A phenylalanine on a helix, its ring available to a partner, marked this site on an unannotated protein from an Actinomycetota bacterium. Around it lay a hydrophobic helical surface and the edge of a neighboring strand. The binder was a nanobody of 120 residues. Every structure and every effect on binding described here came from computation, not from experiment.

Target sequence: MRFGCDGRDAATIYFDLHQRTLRHELYFLPAPEDQARKAELAIWVLQRNHDLYGTRFSMGPEGDIYLTGRLALEHLTVGELDRIIGVLYEVVERWFGAAVKIAYGPRT

Starting nanobody: QVQLVETGGGLVQAGGSLRLSCAASGNLSGVVYMGWFRQAPGKQRELVAAILRSGGLLYADSVKGRFTISRDNTKGSVYLQMNSLKPEDTAVYYCAAIVLGADLISYAYWGRGTQVTVSS

Structure prediction before any mutation:
Amino acid sequence: MRFGCDGRDAATIYFDLHQRTLRHELYFLPAPEDQARKAELAIWVLQRNHDLYGTRFSMGPEGDIYLTGRLALEHLTVGELDRIIGVLYEVVERWFGAAVKIAYGPRT
Amino acid sequence: QVQLVETGGGLVQAGGSLRLSCAASGNLSGVVYMGWFRQAPGKQRELVAAILRSGGLLYADSVKGRFTISRDNTKGSVYLQMNSLKPEDTAVYYCAAIVLGADLISYAYWGRGTQVTVSS
């Protein structure tokens, strides 16, 4: 089983082409079951978004956390792809541990 | 495409040890992280341990000091050494890999899971 846009369905691909954008989406962390933890994580990622550039945390319909963004196709270059990929890896490396502690760590 | 196959689960007495293996095949060049999740009956799936692209290691606090995640970089295989097992460790354990594709969409690959049962 794959998360995110596994092969992306035809309706999703069609919509993206008509918006003339390249969407990125990185599955970051599964939702915790506890509603208080889910709310705490949501606030925390919003605070991180204040300082992020080129991507942002977003919450899927079941509460899972993603990094997402869009770039107009007319502005797409190899250099811009490298920059987006680099930012995505950097955000995960910097913030995954803190997010895990909020979602699944002890409550002391 | 990535395929993950877990082995090493089983029944063990409390205080015992198990080593889970995750054989990975396919293109792992875009891996963001790999790890182990578990799901006990009536509970939500939770993270147990993860290895980041950089090699950084993360553990749920409930397993820290008892479990060790490792990776064979030549094969892309991931392992979970579980020591000092407790009945609350009873769950289905899933190997996962989060891989960023060239289309900038990540794909989460999951194994079928392996049952770990810790008797008192």

Residues are numbered sequentially along each chain, not by an antibody scheme. In the starting model, the binder's Tyr33, Leu47, Leu52 and Leu58 surrounded target Phe96, while CDR3 paired with the target strand at Glu25. Each trial made substitutions in the binder and was compared with the current lead, initially this starting design.

Trial 1 introduced L52D+D103W, which was computed to be strongly unfavorable. In CDR2, Leu52 had rested against target Glu93 and Phe96, whereas Asp103 in CDR3 had only grazed target Arg23. The variant could not be placed reliably. An aspartate would put negative charge beside a glutamate and remove cover from an aromatic ring, a plausible cause, although the bulky tryptophan may also have contributed.

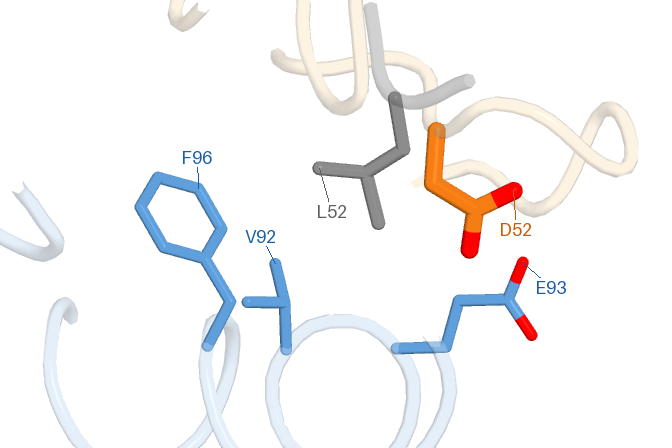
L52D beside target Val92, Glu93 and Phe96, with the old side chain in gray, the new one in orange and target residues in blue. In every panel, a dashed line is a polar contact in that particular model; some don't hold up in repeat predictions, and the text doesn't count them.

Trial 2 tested L104F alone and gave a much poorer predicted binder. Leu104 of CDR3 had nestled among target Leu22, His24, Leu81 and Ile85, its backbone hydrogen-bonded to that of Glu25. With phenylalanine, no dependable binding mode emerged. The rigid ring was probably too large for this recess between strand and helix.

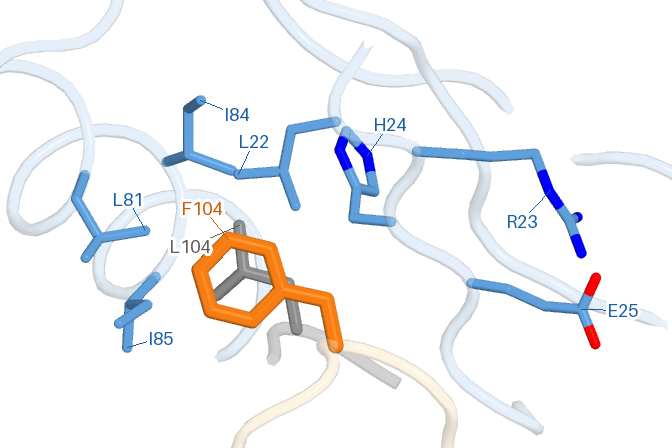
L104F with target Leu22, His24, Glu25, Leu81, Ile84 and Ile85.

In trial 3, S54P+A108S was predicted to be very harmful. Ser54 in CDR2 had hydrogen-bonded to target Glu93 through both backbone and side chain, and Ala108 in CDR3 had made a backbone bond with target Arg2. The variant's placement was uncertain. Proline has neither an amide hydrogen nor a hydroxyl to offer a carboxylate, making it the likelier culprit, but the substitutions were not separated.

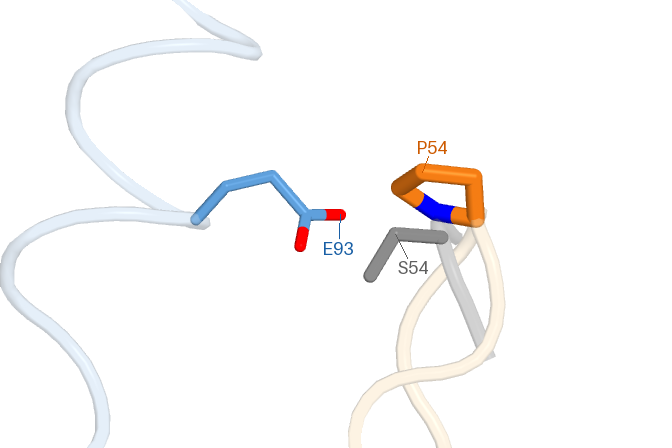
S54P near target Glu93, with the variant laid onto the earlier design's pose.

G30P, in trial 4, was computed to be highly unfavorable. Gly30 of CDR1 had merely brushed target Tyr89, so lost contact did little to explain why the variant had no convincing pose. Glycine permits backbone angles that proline forbids, and the loop may have needed that freedom.

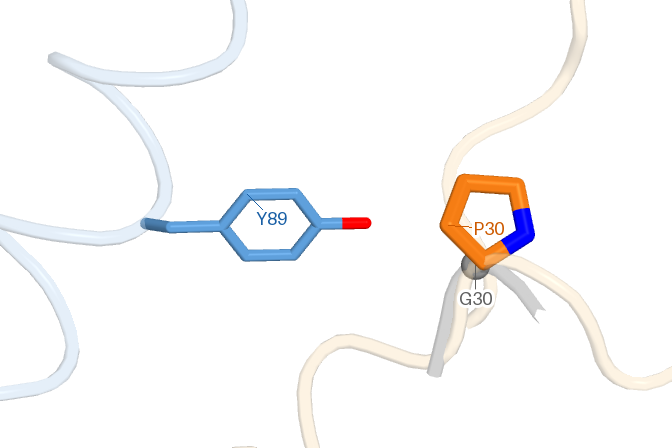
G30P beside target Tyr89.

Trial 5 made L58N, and the result was a better predicted binder. Leu58 in CDR2 had touched target Phe96 and Gly97; asparagine kept only Phe96. Elsewhere, the binder's Ala50 reached Phe96, and framework Asp61 gained a backbone hydrogen bond with target Tyr104 and contact with Gly105, although binder Arg53 lost its hydrogen bond to target Tyr89. The more polar side chain may have let this face of the nanobody settle closer. This variant became the current lead.

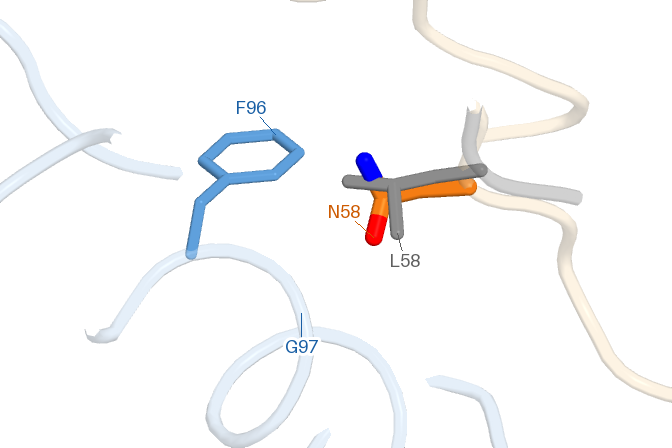
L58N with target Phe96 and Gly97.

Trial 6 added V31L+Y107T, a pair predicted to be helpful. Residue 31 in CDR1 only skimmed target Tyr89 before and after. Tyr107 in CDR3 no longer held its original contact with target Arg2 in the current lead, and threonine found no lasting partner either. The visible gain was a hydrogen bond from the backbone of binder Gly30 to target Tyr89. The effect was probably indirect, and neither substitution could take sole credit. Both were carried forward with L58N.

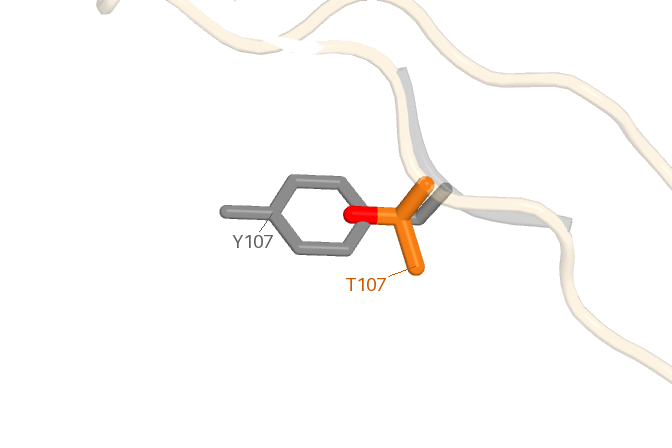
Y107T, with no target residue close enough to be drawn.

The V99I+T107Y variant of trial 7 was a poorer predicted binder. Residue 99 in CDR3 stayed clear of the target as either valine or isoleucine. The restored Tyr107, unlike threonine, lay against target Cys5, Asp6 and Gly7. Added contact therefore did not guarantee a better prediction, though this trial alone could not say which substitution was responsible.

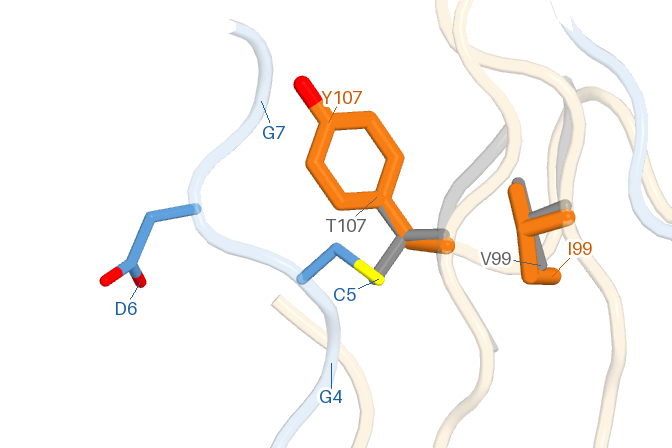
T107Y and V99I, with target Gly4, Cys5, Asp6 and Gly7.

Trial 8 combined V32L+S106Y and was computed to be severely unfavorable. Val32 in CDR1 had fitted against target Leu26, Tyr89 and Val92. Ser106 in CDR3 had touched target Leu26 and hydrogen-bonded to the backbone of Glu25 and Tyr27. No trustworthy complex was obtained. Both substitutions enlarged closely surrounded side chains, so crowding was a reasonable explanation, and tyrosine could hardly place its hydroxyl where serine had.

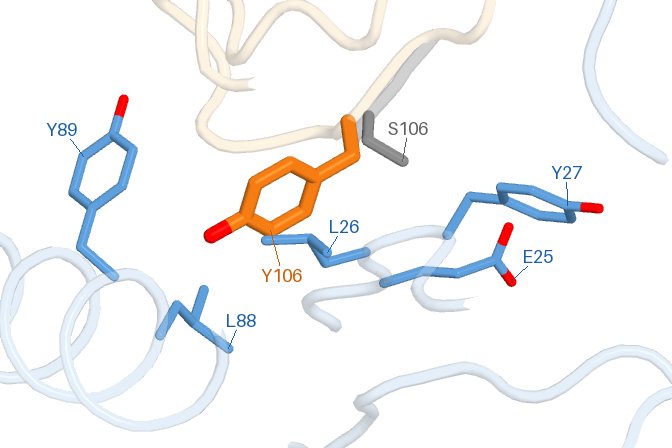
S106Y near target Glu25, Leu26, Tyr27, Leu88 and Tyr89, with the variant laid onto the earlier design's pose.

For trial 9, the substitutions were N58I+I105H, and they were predicted to be very harmful. Ile58 extended asparagine's contact with target Phe96 to Gly97 and Val100, but the backbone bond between binder Asp61 and target Tyr104 disappeared. In CDR3, Ile105 had lain against target Arg8, His24 and Glu25, while histidine retained only Glu25. Either change could have mattered.

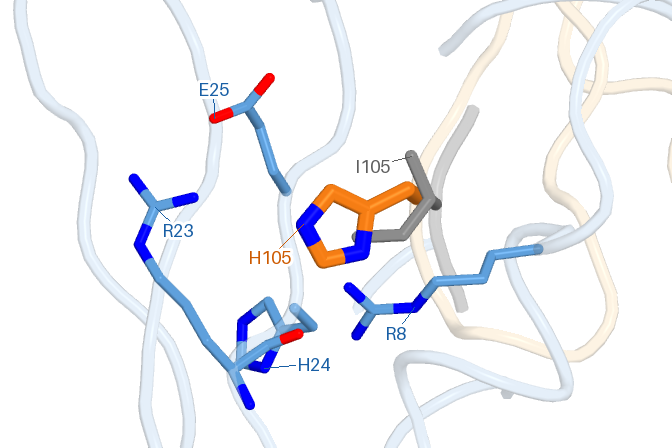
I105H with target Arg8, Arg23, His24 and Glu25.

L52R+L100Y, tested in trial 10, yielded a far poorer predicted binder. Arg52 kept leucine's contacts with target Glu93 and Phe96 and added a salt bridge to Glu93. In CDR3, Tyr100 traded leucine's contact with target Leu88 for Ile85 and Tyr89. The pose shifted, breaking the backbone bonds from binder Gln44 to target Glu33 and from binder Arg53 to Glu93, and parting binder Leu104 from target His24. The salt bridge apparently could not make up for the disturbance that came with these larger side chains.

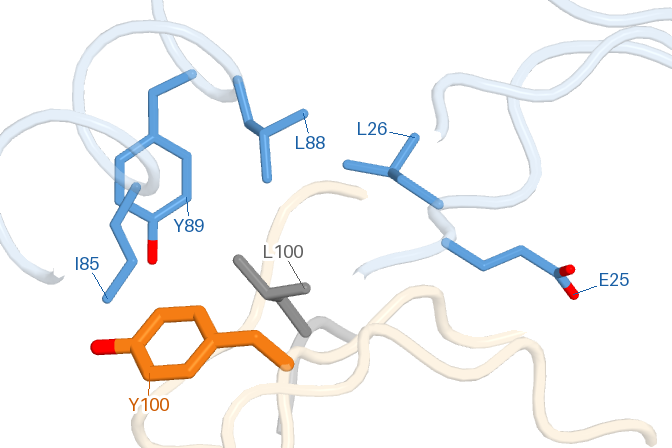
L100Y with target Leu26, Ile85, Leu88 and Tyr89.

Trial 11 made the single reversion N58L, which was computed to be strongly unfavorable. Leucine regained target Gly97 alongside Phe96, but binder Ala50 left Phe96 and binder Asp61 lost its bond with target Tyr104. Framework Gln44 also exchanged its backbone bond to target Glu33 for a bond to the backbone of Asp34. This largely mirrored trial 5 and suggested that residue 58 mattered through how it seated its neighbors.

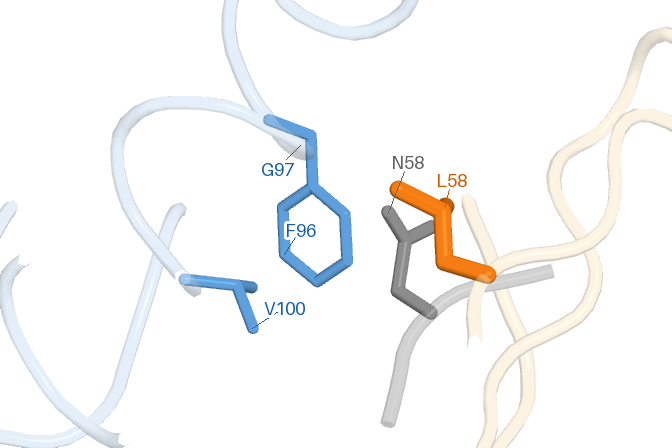
N58L with target Phe96, Gly97 and Val100.

In trial 12, L104V was predicted to be harmful. In the current lead, Leu104 reached target His24, Ile84 and Ile85. Valine preserved His24 and the backbone bond with Glu25 but fell short of both isoleucines, and binder Arg53 lost its backbone bond to target Glu93. Taken with the phenylalanine result, this implied a recess with a narrow size preference.

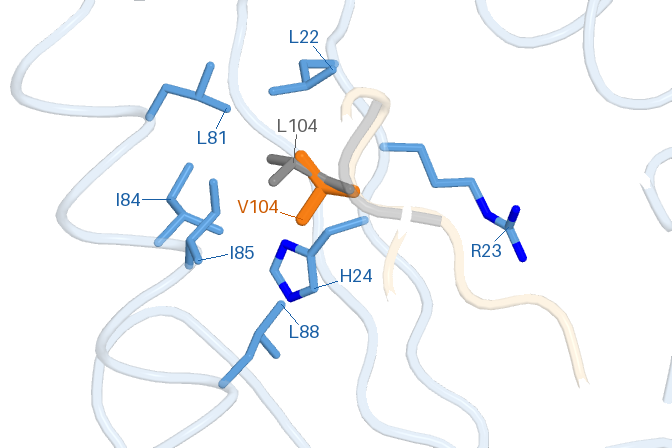
L104V with target Leu22, His24, Leu81, Ile84, Ile85 and Leu88.

Trial 13 paired N58S+I105G and was predicted to be harmless, though no improvement. Ser58 kept target Phe96 and added Val100. Gly105 gave up isoleucine's contacts except for a faint one with target Glu25, and binder Ser106 lost its backbone bond with Glu25, its bond to Tyr27 and its contact with Leu26. Perhaps in compensation, binder Ile98 and Thr107 met target Leu26, and binder Leu100 met Tyr89. Serine fitted the idea that position 58 suited compact polar residues, although opposing effects could have cancelled. The current lead was retained.

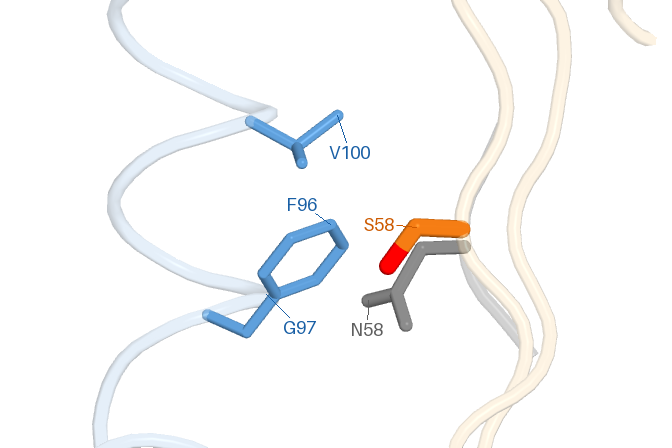
N58S with target Phe96, Gly97 and Val100.

Trial 14 brought I98Y+L104I, a much poorer predicted binder. Residue 98 in CDR3 leaned on target Tyr27 as either side chain. Ile104 kept target His24, Ile85 and the Glu25 backbone bond, exchanging Ile84 for Leu22 and Leu81. Meanwhile, binder Leu100 left target Leu88, and binder Gln44 lost its backbone bond to target Glu33. The local contacts did not explain so large a drop; tyrosine's bulk or isoleucine's branching near the backbone might have strained the loop.

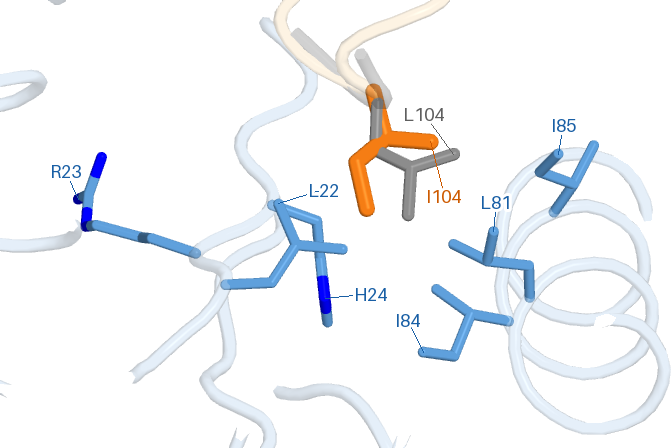
L104I with target Leu22, His24, Leu81, Ile84 and Ile85.

With G30T+R53E in trial 15, the computed effect was markedly unfavorable. Thr30 lost glycine's backbone bond to target Tyr89. Arg53 in CDR2 had lain along Tyr89 and bonded through its backbone to target Glu93, whereas glutamate held neither, possibly because Glu93 repelled it. Binder Ser54 also lost its backbone bond to Glu93, and the Gln44 backbone bond and Leu100 contact lapsed as in the previous trial. Binder Asp103 gained a salt bridge and Ile105 a contact with target Arg2, evidently too little to compensate.

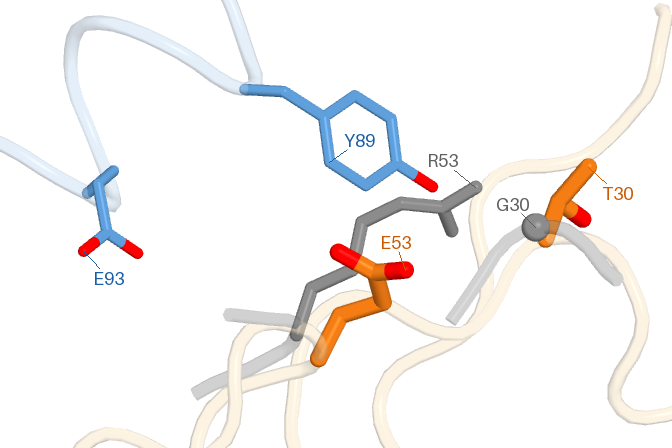
R53E and G30T with target Tyr89 and Glu93.

Y33R+R53F, in trial 16, was predicted to be very harmful. Tyr33 in CDR1 had hydrogen-bonded to the backbone of target Phe28 and touched Phe96. The variant adopted a different pose, with Arg33 forming a salt bridge and a hydrogen bond to target Asp82. Phe53 abandoned target Tyr89 and Glu93 for Val78, Asp82 and Ile85. These new contacts belonged to another arrangement, suggesting that one or both original residues helped to specify the site.

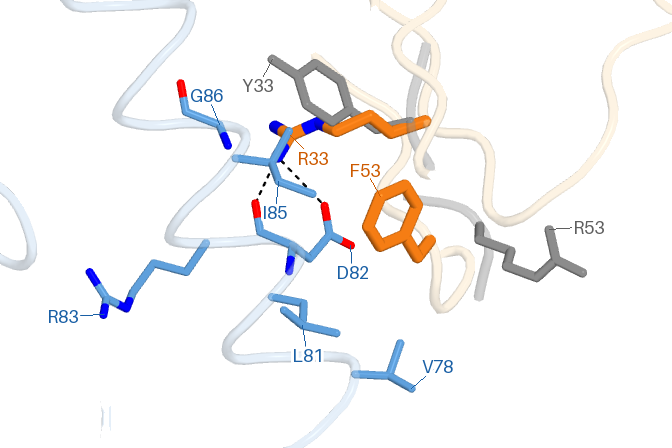
Y33R and R53F with target Val78, Asp82 and Ile85, the old binder being laid onto the new pose.

Trial 17 tested V99I by itself, and it was computed to be neutral. Neither valine nor isoleucine engaged the target consistently, so the current lead stood. This also pointed to T107Y as the likely liability in trial 7, and hinted that Y107T had contributed in trial 6.

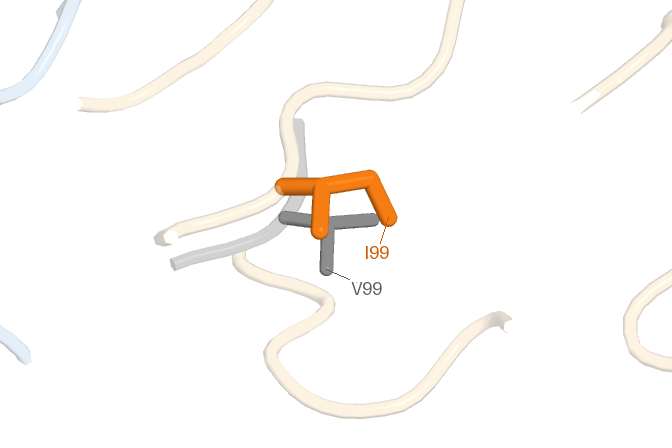
V99I, with no target residue close enough to be drawn.

The best design overall carried V31L+L58N+Y107T. It was a far better predicted binder than the starting nanobody, with a confidently modelled interface.

Final nanobody: QVQLVETGGGLVQAGGSLRLSCAASGNLSGLVYMGWFRQAPGKQRELVAAILRSGGLNYADSVKGRFTISRDNTKGSVYLQMNSLKPEDTAVYYCAAIVLGADLISTAYWGRGTQVTVSS

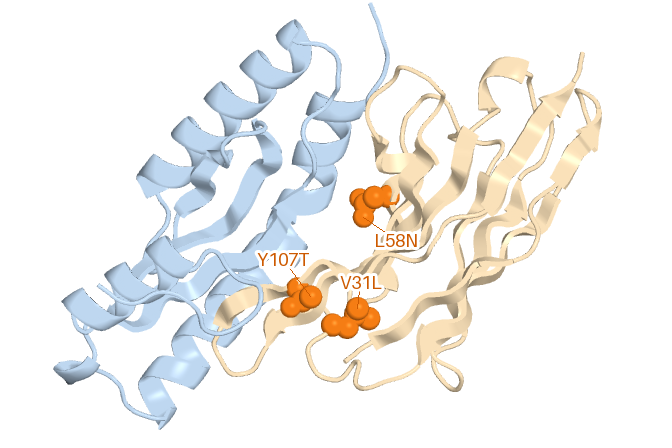
The final complex, with the target in pale blue, the binder in pale orange and the side chains that differ from the start as orange spheres.

For this target, the predictions favored covering Phe96 with the binder's Tyr33, Ala50 and Leu52, with a compact polar residue at 58, asparagine being the best supported. That arrangement accompanied a backbone bond from binder Asp61 to target Tyr104. Target Tyr89 and Glu93 were well served by a flexible glycine at binder position 30, arginine at 53 and a hydrogen-bonding serine at 54. Along the target strand, the predictions favored leucine at binder position 104, filling the recess by His24, Ile84 and Ile85, with small residues such as Val32 and Ser106 next to Leu26. Threonine was preferred to tyrosine at 107.

The predictions argued against proline at binder position 30, phenylalanine or valine at 104, and leucine at 58. Paired substitutions also cautioned, less conclusively, against proline at 54, acidic residues facing target Glu93, and extra bulk at binder positions 32, 52, 98, 100 and 106. Throughout, preserving the fit of the whole interface was favored over adding an isolated contact or salt bridge.